The target is a DUF192 domain-containing protein from Actinomyces, and the sequence used may cover just one domain. Its binding site is formed mostly by loops, with contributions from helix and strand, and mixes aromatic, aliphatic and charged side chains.

Target sequence: MSAQKDGAGNGGSPSVKTPTWAPTGAPPEVLVVDGRVTDVPLWRARKRKERNTGLLGTDGLHGALWIESCNWIHTFGMRYDIDVVYINRRGLVVAVTTAARRRLGAPRFSAHSVIEMEAGHAALAGIREGSTCRATKHD

The starting design was a 92-residue minibinder: QRIRIVFRDSDEEVPFEFEDEATRRALRFLERTLLRAARDDPEDQEAIRRFFERVRHHFEHGHGHGHGEEEVRIIARYIRRMLEYPHEGFFR

This is the structural model for those sequences.
């Protein structure tokens, strides 16, 4: 029996670990690092509202968020620290940083998109400067 | 003391004494974006407003030399880069 509790019955609200603008459930893609398909669930922010919202309103992320058309980030309104993976047009990682809350980051003009993850999780996925990143549908 | 903008091959400072309409729009966009993100935190909202007041004052007078002048120059460099390469400057 799978117990799912609402926040009213438990004295607290459930933690939000998926982007607030995404359909419920697992995203259709996973992250590929250096040609290796990972088990990291991957959301894609493409529409303006999705890109502007990012991970705001979440308490963490079970996976990674690839924000298209982005090379300059801030963390105001964030509830946790994130890793920011800066990616050029060819999928090459040109920089990896950890951004604390309440910061205005520096733009990376060689980057075309970013991947955001909970702090420390980029390294766990094998991502470093010089890696390649892609998205693929999971089986 | 000097904070470098992300041009690894150049530390050349951009002249900052003159403001144009594109710069004003970029500043309003940045401030509004940060205020929206911080809408539930009045302390952060106040800090954001005060910071951008200093930035605008520097642009309008072209010679602010008090606290925060380095921060103003850094933001000015980011804004200039964003305007020079609009298809590459995607702020989230």
């Amino acid at each position: 029996m799978s117990a799912q509790k609402d926040g009213a019955g438990n004295g607290g609200s459930p933690s939000v670990k998926t982007p607030t603008w995404a359909p419920t459930g697992a995203p259709p893609e996973v992250l590929v690092v250096d040609g290796r398909v990972t088990d990291v669930p991957l959301w894609r922010a493409r529409k303006r509202k999705e890109r502007n919202t990012g991970l705001l309103g979440t308490d963490g992320l079970h996976g990674a968020l690839w924000i298209e058309s982005c090379n300059w980030i801030h963390t105001f309104g964030m509830r946790y620290d994130i890793d920011v993976v800066y990616i050029n047009r060819r999928g090459l990682v040109v920089a990896v940083t950890t951004a604390a809350r309440r910061r205005l980051g520096a733009p990376r003009f060689s980057a075309h998109s970013v991947i955001e993850m909970e702090a420390g999780h980029a390294a766990l996925a094998g991502i470093r400067e010089g890696s390649t990143c892609r998205a693929t549908k999971h089986d | 003391q000097r904070i470098r903008i992300v041009f690894r091959d150049s530390d050349e400072e951009v002249p900052f004494e003159f403001e144009d309409e594109a710069t004003r729009r970029a500043l309003r966009f940045l401030e509004r974006t940060l205020l929206r993100a911080a809408r539930d935190d009045p302390e952060d909202q106040e800090a954001i407003r005060r910071f951008f007041e200093r930035v605008r004052h520097h642009f309008e007078h072209g010679h602010g030399h008090g606290h925060g002048e380095e921060e103003v120059r850094i933001i000015a460099r980011y804004i200039r880069r964003m305007l020079e390469y609009p298809h590459e400057g995607f702020f989230r």

All structures and binding effects described here were computed rather than measured, and they may be mistaken. The starting design could not be placed on the target with confidence, and it served as the first lead.

## Trial 1: D20Q+A47L+R81Y

Our model estimated that D20Q+A47L+R81Y boosted binding. The binder now took a defined position, with Tyr81 on helix 3 resting against target Phe109 and Leu47 on helix 2 grazing target Arg102. Gln20, on binder helix 1, made no lasting contact. An aromatic ring plausibly suits Phe109, but no substitution was tested alone. This variant became the current lead.

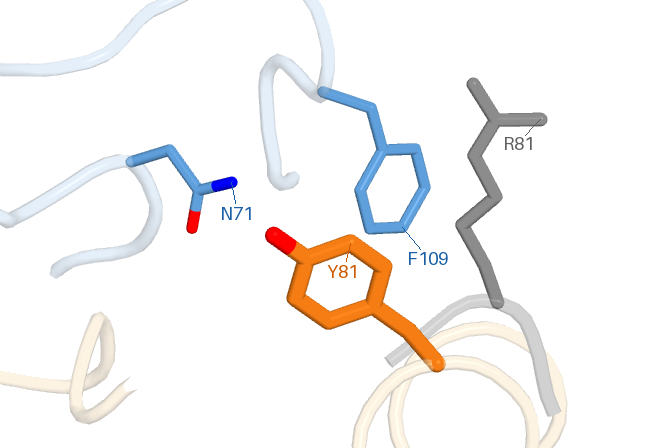
R81Y near target Asn71 and Phe109, with the old side chain gray, the new one orange and target residues blue. Here and below, any dashes link polar atoms that lie close in one sampled model; the description keeps to bonds found in a majority of the models.

## Trial 2: A37Q

The model indicated that A37Q weakened the interface. Ala37, on binder helix 1, had lightly brushed target Leu56, His74, Phe76 and Gly77. With glutamine there, the binder had no reliable placement, perhaps because the longer side chain lacked room. Alanine stayed.

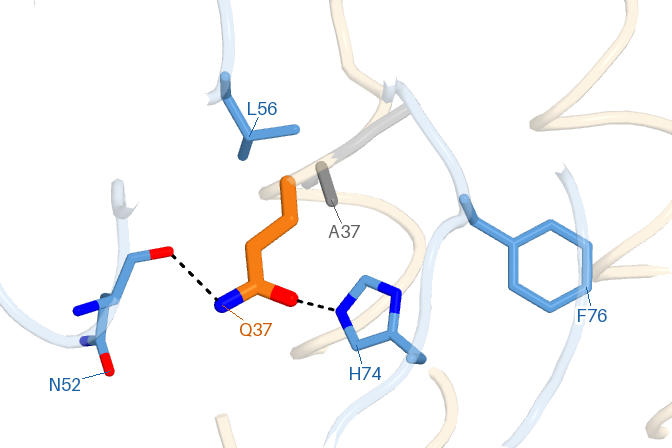
A37Q beside target Asn52, Leu56, His74 and Phe76.

## Trial 3: A37I+A38K+D44N

Adding A37I+A38K+D44N was expected to make binding much weaker. Asp44, on binder helix 2, had lain against target Phe76 and formed a salt bridge with target Arg102, while binder Ala38 had no steady partner. The variant could not be positioned confidently and was dropped. Losing the charge at 44 or crowding position 37 could each have contributed.

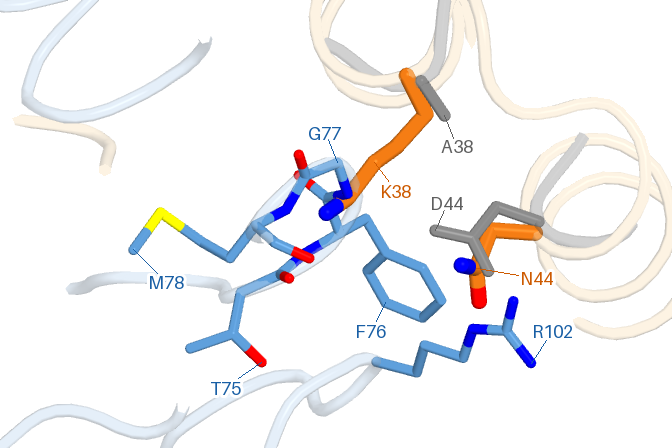
D44N and A38K, overlaid on the earlier pose, near target Phe76, Gly77 and Arg102.

## Trial 4: A37Y

Following A37Y, the modelled complex showed impaired binding. A bulky ring replaced the methyl group near target His74 and Phe76, and the binding mode became uncertain, again suggesting limited space. The current lead was kept.

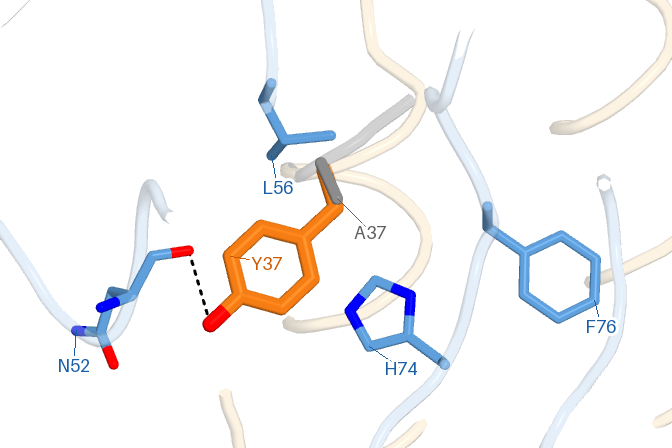
A37Y with target Asn52, Leu56, His74 and Phe76.

## Trial 5: E43P+Y78S

With E43P+Y78S, the complex was predicted to be about as stable as before. Proline removed the salt bridge from binder Glu43, on helix 2, to target Arg102. On helix 3, serine kept tyrosine's contacts with target Trp72 and Pro107 but lost Phe109 and the hydrogen bond to Asn71. Binder Met82 newly met target Trp72, possibly offsetting some losses. Neither substitution was carried forward.

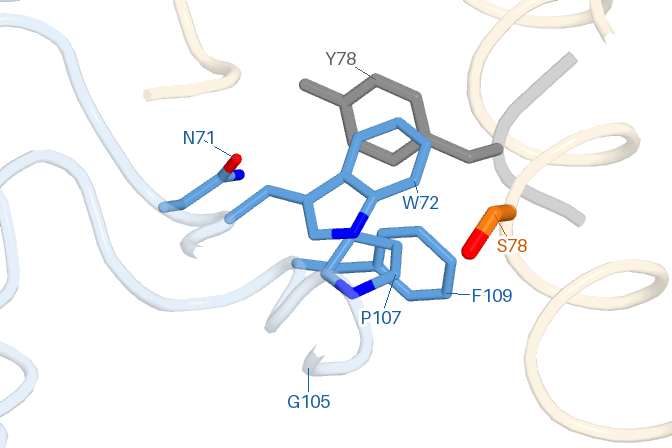
Y78S among target Asn71, Trp72, Pro107 and Phe109.

## Trial 6: D44V+L47R+F91L

Our model estimated that D44V+L47R+F91L sharply diminished binding. No dependable complex emerged, and the set was discarded. Valine could not reproduce binder Asp44's salt bridge, and arginine at 47 may have repelled target Arg102. Binder loop residue Phe91 also lost the ring that had nestled against target Trp72, His74 and Leu104. These effects could not be separated.

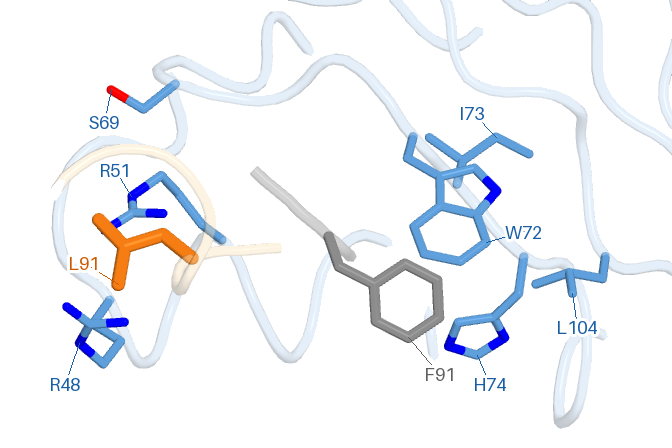
F91L, overlaid on the earlier pose, near target Trp72, His74 and Leu104.

## Trial 7: A37S+G89D

According to the model, A37S+G89D strengthened the interface. Binder Ser37 hydrogen-bonded to target His74, which alanine had only skimmed. In the binder loop, glycine's faint contacts gave way to an Asp89 salt bridge with target Arg48 and a backbone hydrogen bond to target Arg51. Nearby, binder Phe90 gained contact with target His112, although binder Arg92 lost its salt bridge to target Glu116.

A small hydroxyl in a tight space and an acid beside arginines both make chemical sense, so either may have helped. Both entered the current lead.

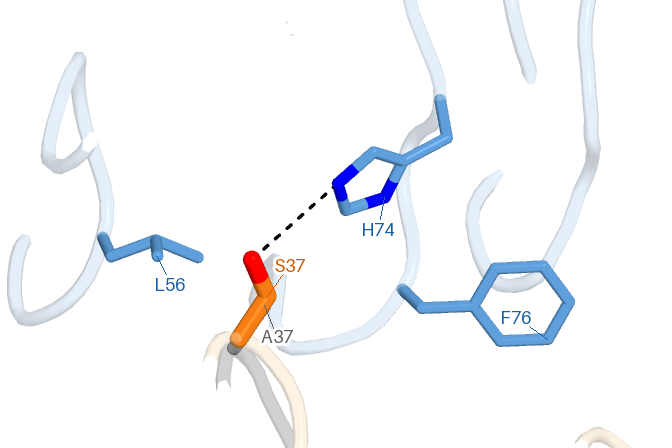
A37S beside target Leu56, His74 and Phe76.

## Trial 8: I75F

Introducing I75F was expected to weaken binding greatly. Ile75, on binder helix 3, had sat against target Trp72. Phenylalanine left the binder without a credible position, suggesting that its broad, rigid ring fitted poorly despite being hydrophobic. Isoleucine was retained.

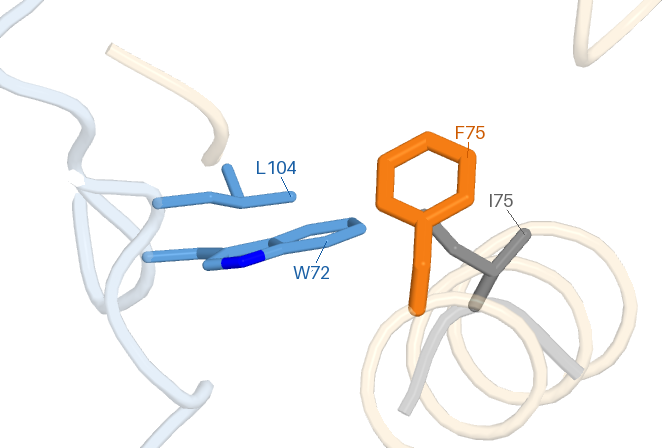
I75F near target Trp72 and Leu104.

## Trial 9: F91I

After F91I, the complex showed poorer predicted binding. Isoleucine still touched target Trp72 and His74 but no longer reached Leu104, and binder Asp89 and Arg92 lost their hydrogen bonds to target Arg51. The aromatic ring may help seat the whole loop. Phenylalanine stayed.

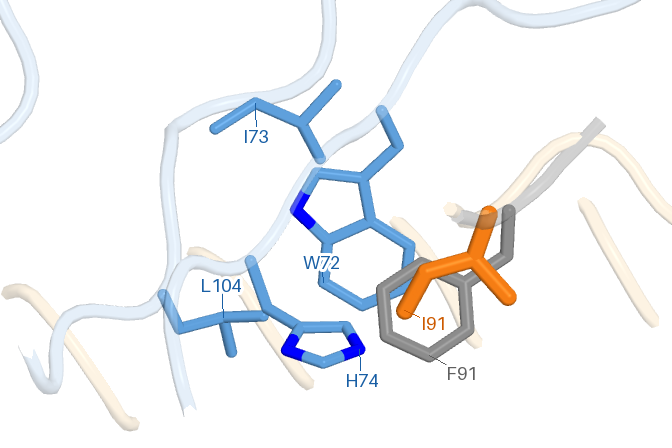
F91I with target Trp72, Ile73, His74 and Leu104.

## Trial 10: Y78L

Once the binder acquired Y78L, the complex was predicted to be more stable. Leucine gave up the hydrogen bond to target Asn71 but preserved packing against Trp72, Pro107 and Phe109. Binder Glu71 and Ile74 gained contact with target Leu104, while binder Ile74 and Ile75 left target Trp72. A more compact hydrophobic side chain may have let helix 3 settle better. This became the current lead.

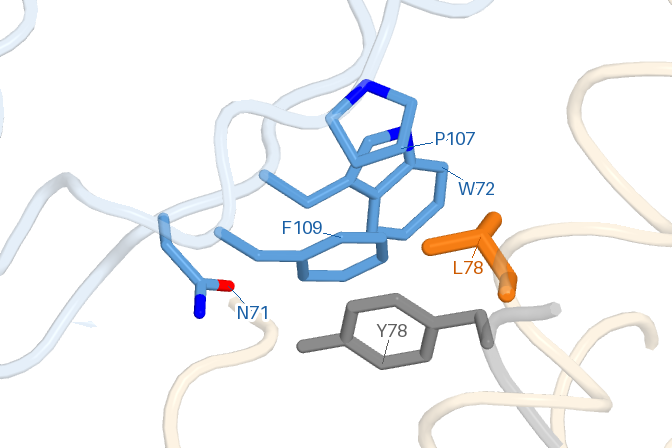
Y78L among target Asn71, Trp72, Pro107 and Phe109.

## Trial 11: T23V+A26L+R80K

Our model estimated that T23V+A26L+R80K greatly reduced binding. None of these positions, on binder helices 1 and 3, steadily touched the target before or after. Some packing shifted around target Leu104 and His74, but the contacts did not explain so large a loss. The set was dropped.

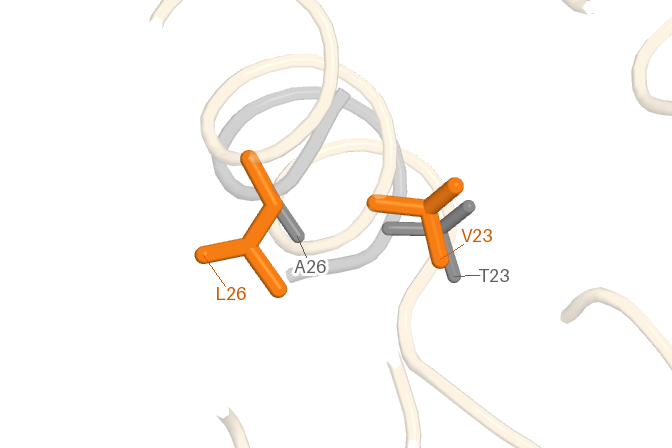
T23V and A26L, with no target residue close enough to draw.

## Trial 12: I48W+R77M+D89Q

The model indicated that I48W+R77M+D89Q severely weakened the interface. In the current lead, Ile48 on helix 2 leaned on target Phe76, binder Arg77 grazed the area around target Pro107, and binder Asp89 paired with target Arg48 and Arg51. The variant had no trustworthy placement and was set aside. Tryptophan's bulk and the missing negative charge were both plausible causes.

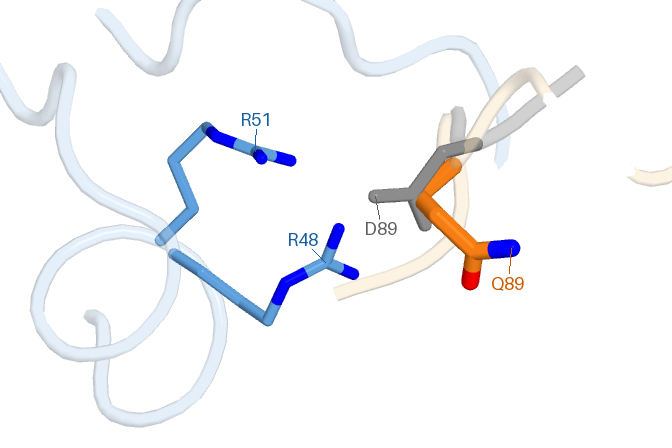
D89Q beside target Arg48 and Arg51.

## Trial 13: D41E+D44E+I75M

Adding D41E+D44E+I75M was expected to make binding far weaker. Binder loop residue Asp41 had just reached target Arg102, and binder Ile75 had contacted target Leu104. Binder Asp44 had engaged target Phe76, Arg102 and the Gly77 backbone together. Although charges were preserved, the complex became uncertain, hinting that side-chain length or shape mattered. The current lead stood.

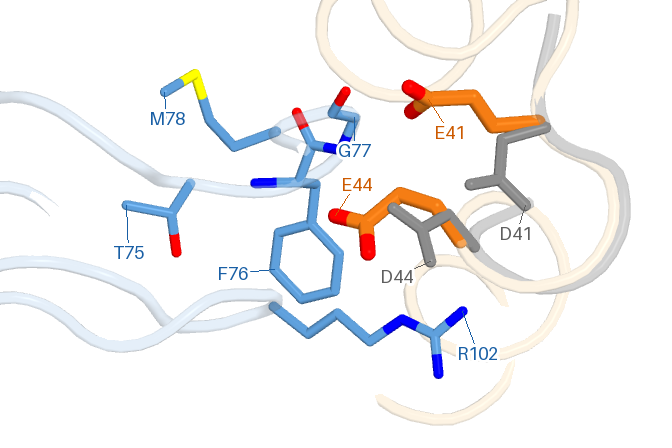
D44E and D41E, overlaid on the earlier pose, near target Phe76, Gly77 and Arg102.

## Trial 14: F51L+H58A

Following F51L+H58A, the modelled complex showed improved binding. On binder helix 2, Leu51 met target Leu104 as phenylalanine had, and position 58 had no steady target contact in either form. Binder Arg92 gained packing against target Ile67, but the contacts offered no clear explanation. Both substitutions joined the current lead.

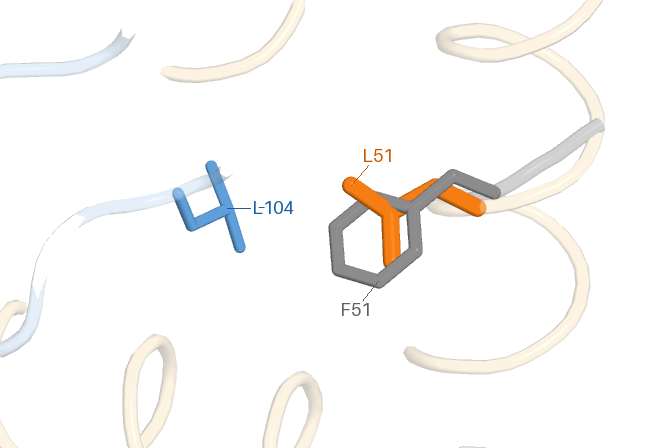
F51L next to target Leu104.

## Trial 15: E71P+Y81D+F90M

With E71P+Y81D+F90M, the complex was predicted to be less stable. Proline, which can distort a helix, loosened the contact between binder position 71 and target Leu104. Binder Asp81 still touched target Phe109 but lacked tyrosine's hydrogen bond to target Asn71. Binder Met90 kept phenylalanine's contacts and added a backbone hydrogen bond with target Trp72, so the loss may have arisen on helix 3. None was kept.

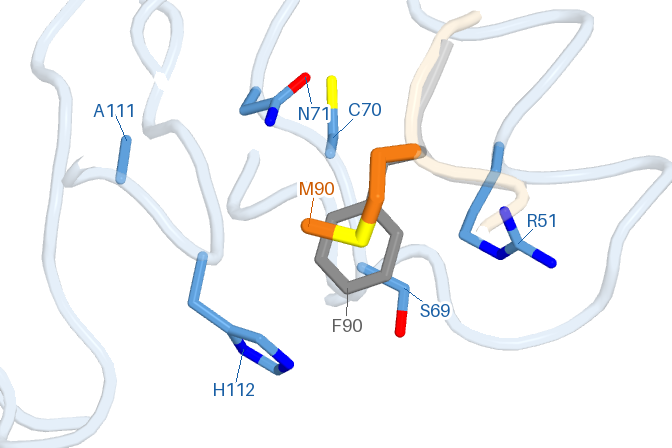
F90M near target Ser69, Cys70, Asn71 and His112.

## Trial 16: L47A+L78Y

Our model estimated that L47A+L78Y diminished binding. Binder Ala47 still contacted target Arg102, while binder Tyr78 regained its hydrogen bond to target Asn71 and touched target Phe109. The result agreed with the earlier preference for leucine at 78, although shortening residue 47 may also have mattered. Both leucines stayed.

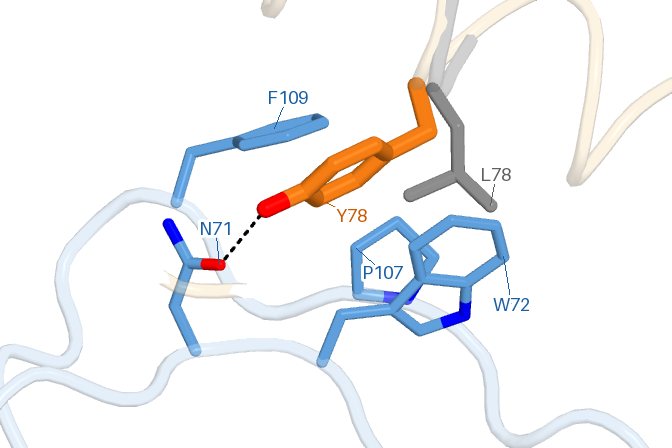
L78Y among target Asn71, Trp72, Pro107 and Phe109.

## The resulting design

The best design came from trial 14 and carried D20Q+A37S+A47L+F51L+H58A+Y78L+R81Y+G89D. It had a confidently modelled interface and was predicted to bind far better than the start.

Final sequence: QRIRIVFRDSDEEVPFEFEQEATRRALRFLERTLLRSARDDPEDQELIRRLFERVRHAFEHGHGHGHGEEEVRIIARLIRYMLEYPHEDFFR

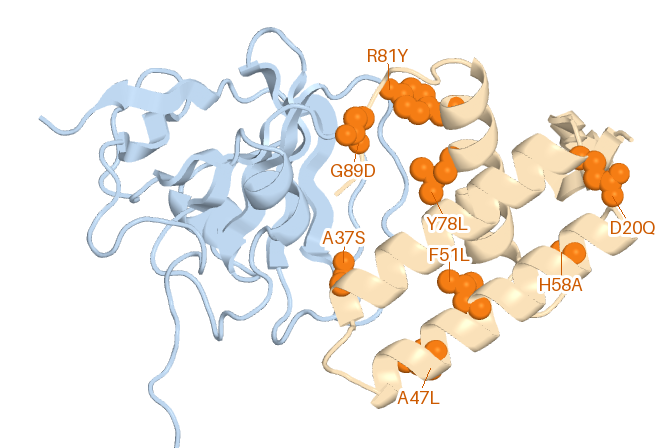
The whole final complex, with the target pale blue, the binder pale orange and side chains that differ from the start as orange spheres.

## What this target wants

The predictions favored a hydrophobic center. Binder Leu34 and Ile48 covered target Phe76, and binder Leu51, Ile74 and Ile75 gathered around target Leu104. Leucine at 78 suited target Trp72 and Pro107 better than tyrosine, while binder Tyr81 met target Phe109 and Asn71.

Around this center, the favored designs had a small serine at 37 for target His74, aspartate at 44 for target Arg102, and aspartate at 89 for target Arg48. The binder's tail supplied aromatic packing through Phe90 and Phe91, backbone hydrogen bonds with target Asn71 and Trp72, and, in the final model, a salt bridge from Arg92 to target Glu116.

The predictions argued against large residues at binder position 37, phenylalanine at 75 and isoleucine at 91. Replacing either aspartate, at 44 or 89, also fared badly, though only combined substitutions tested this. An extra hydrogen bond did not guarantee better predicted binding, and positions without steady target contact were not automatically safe to change.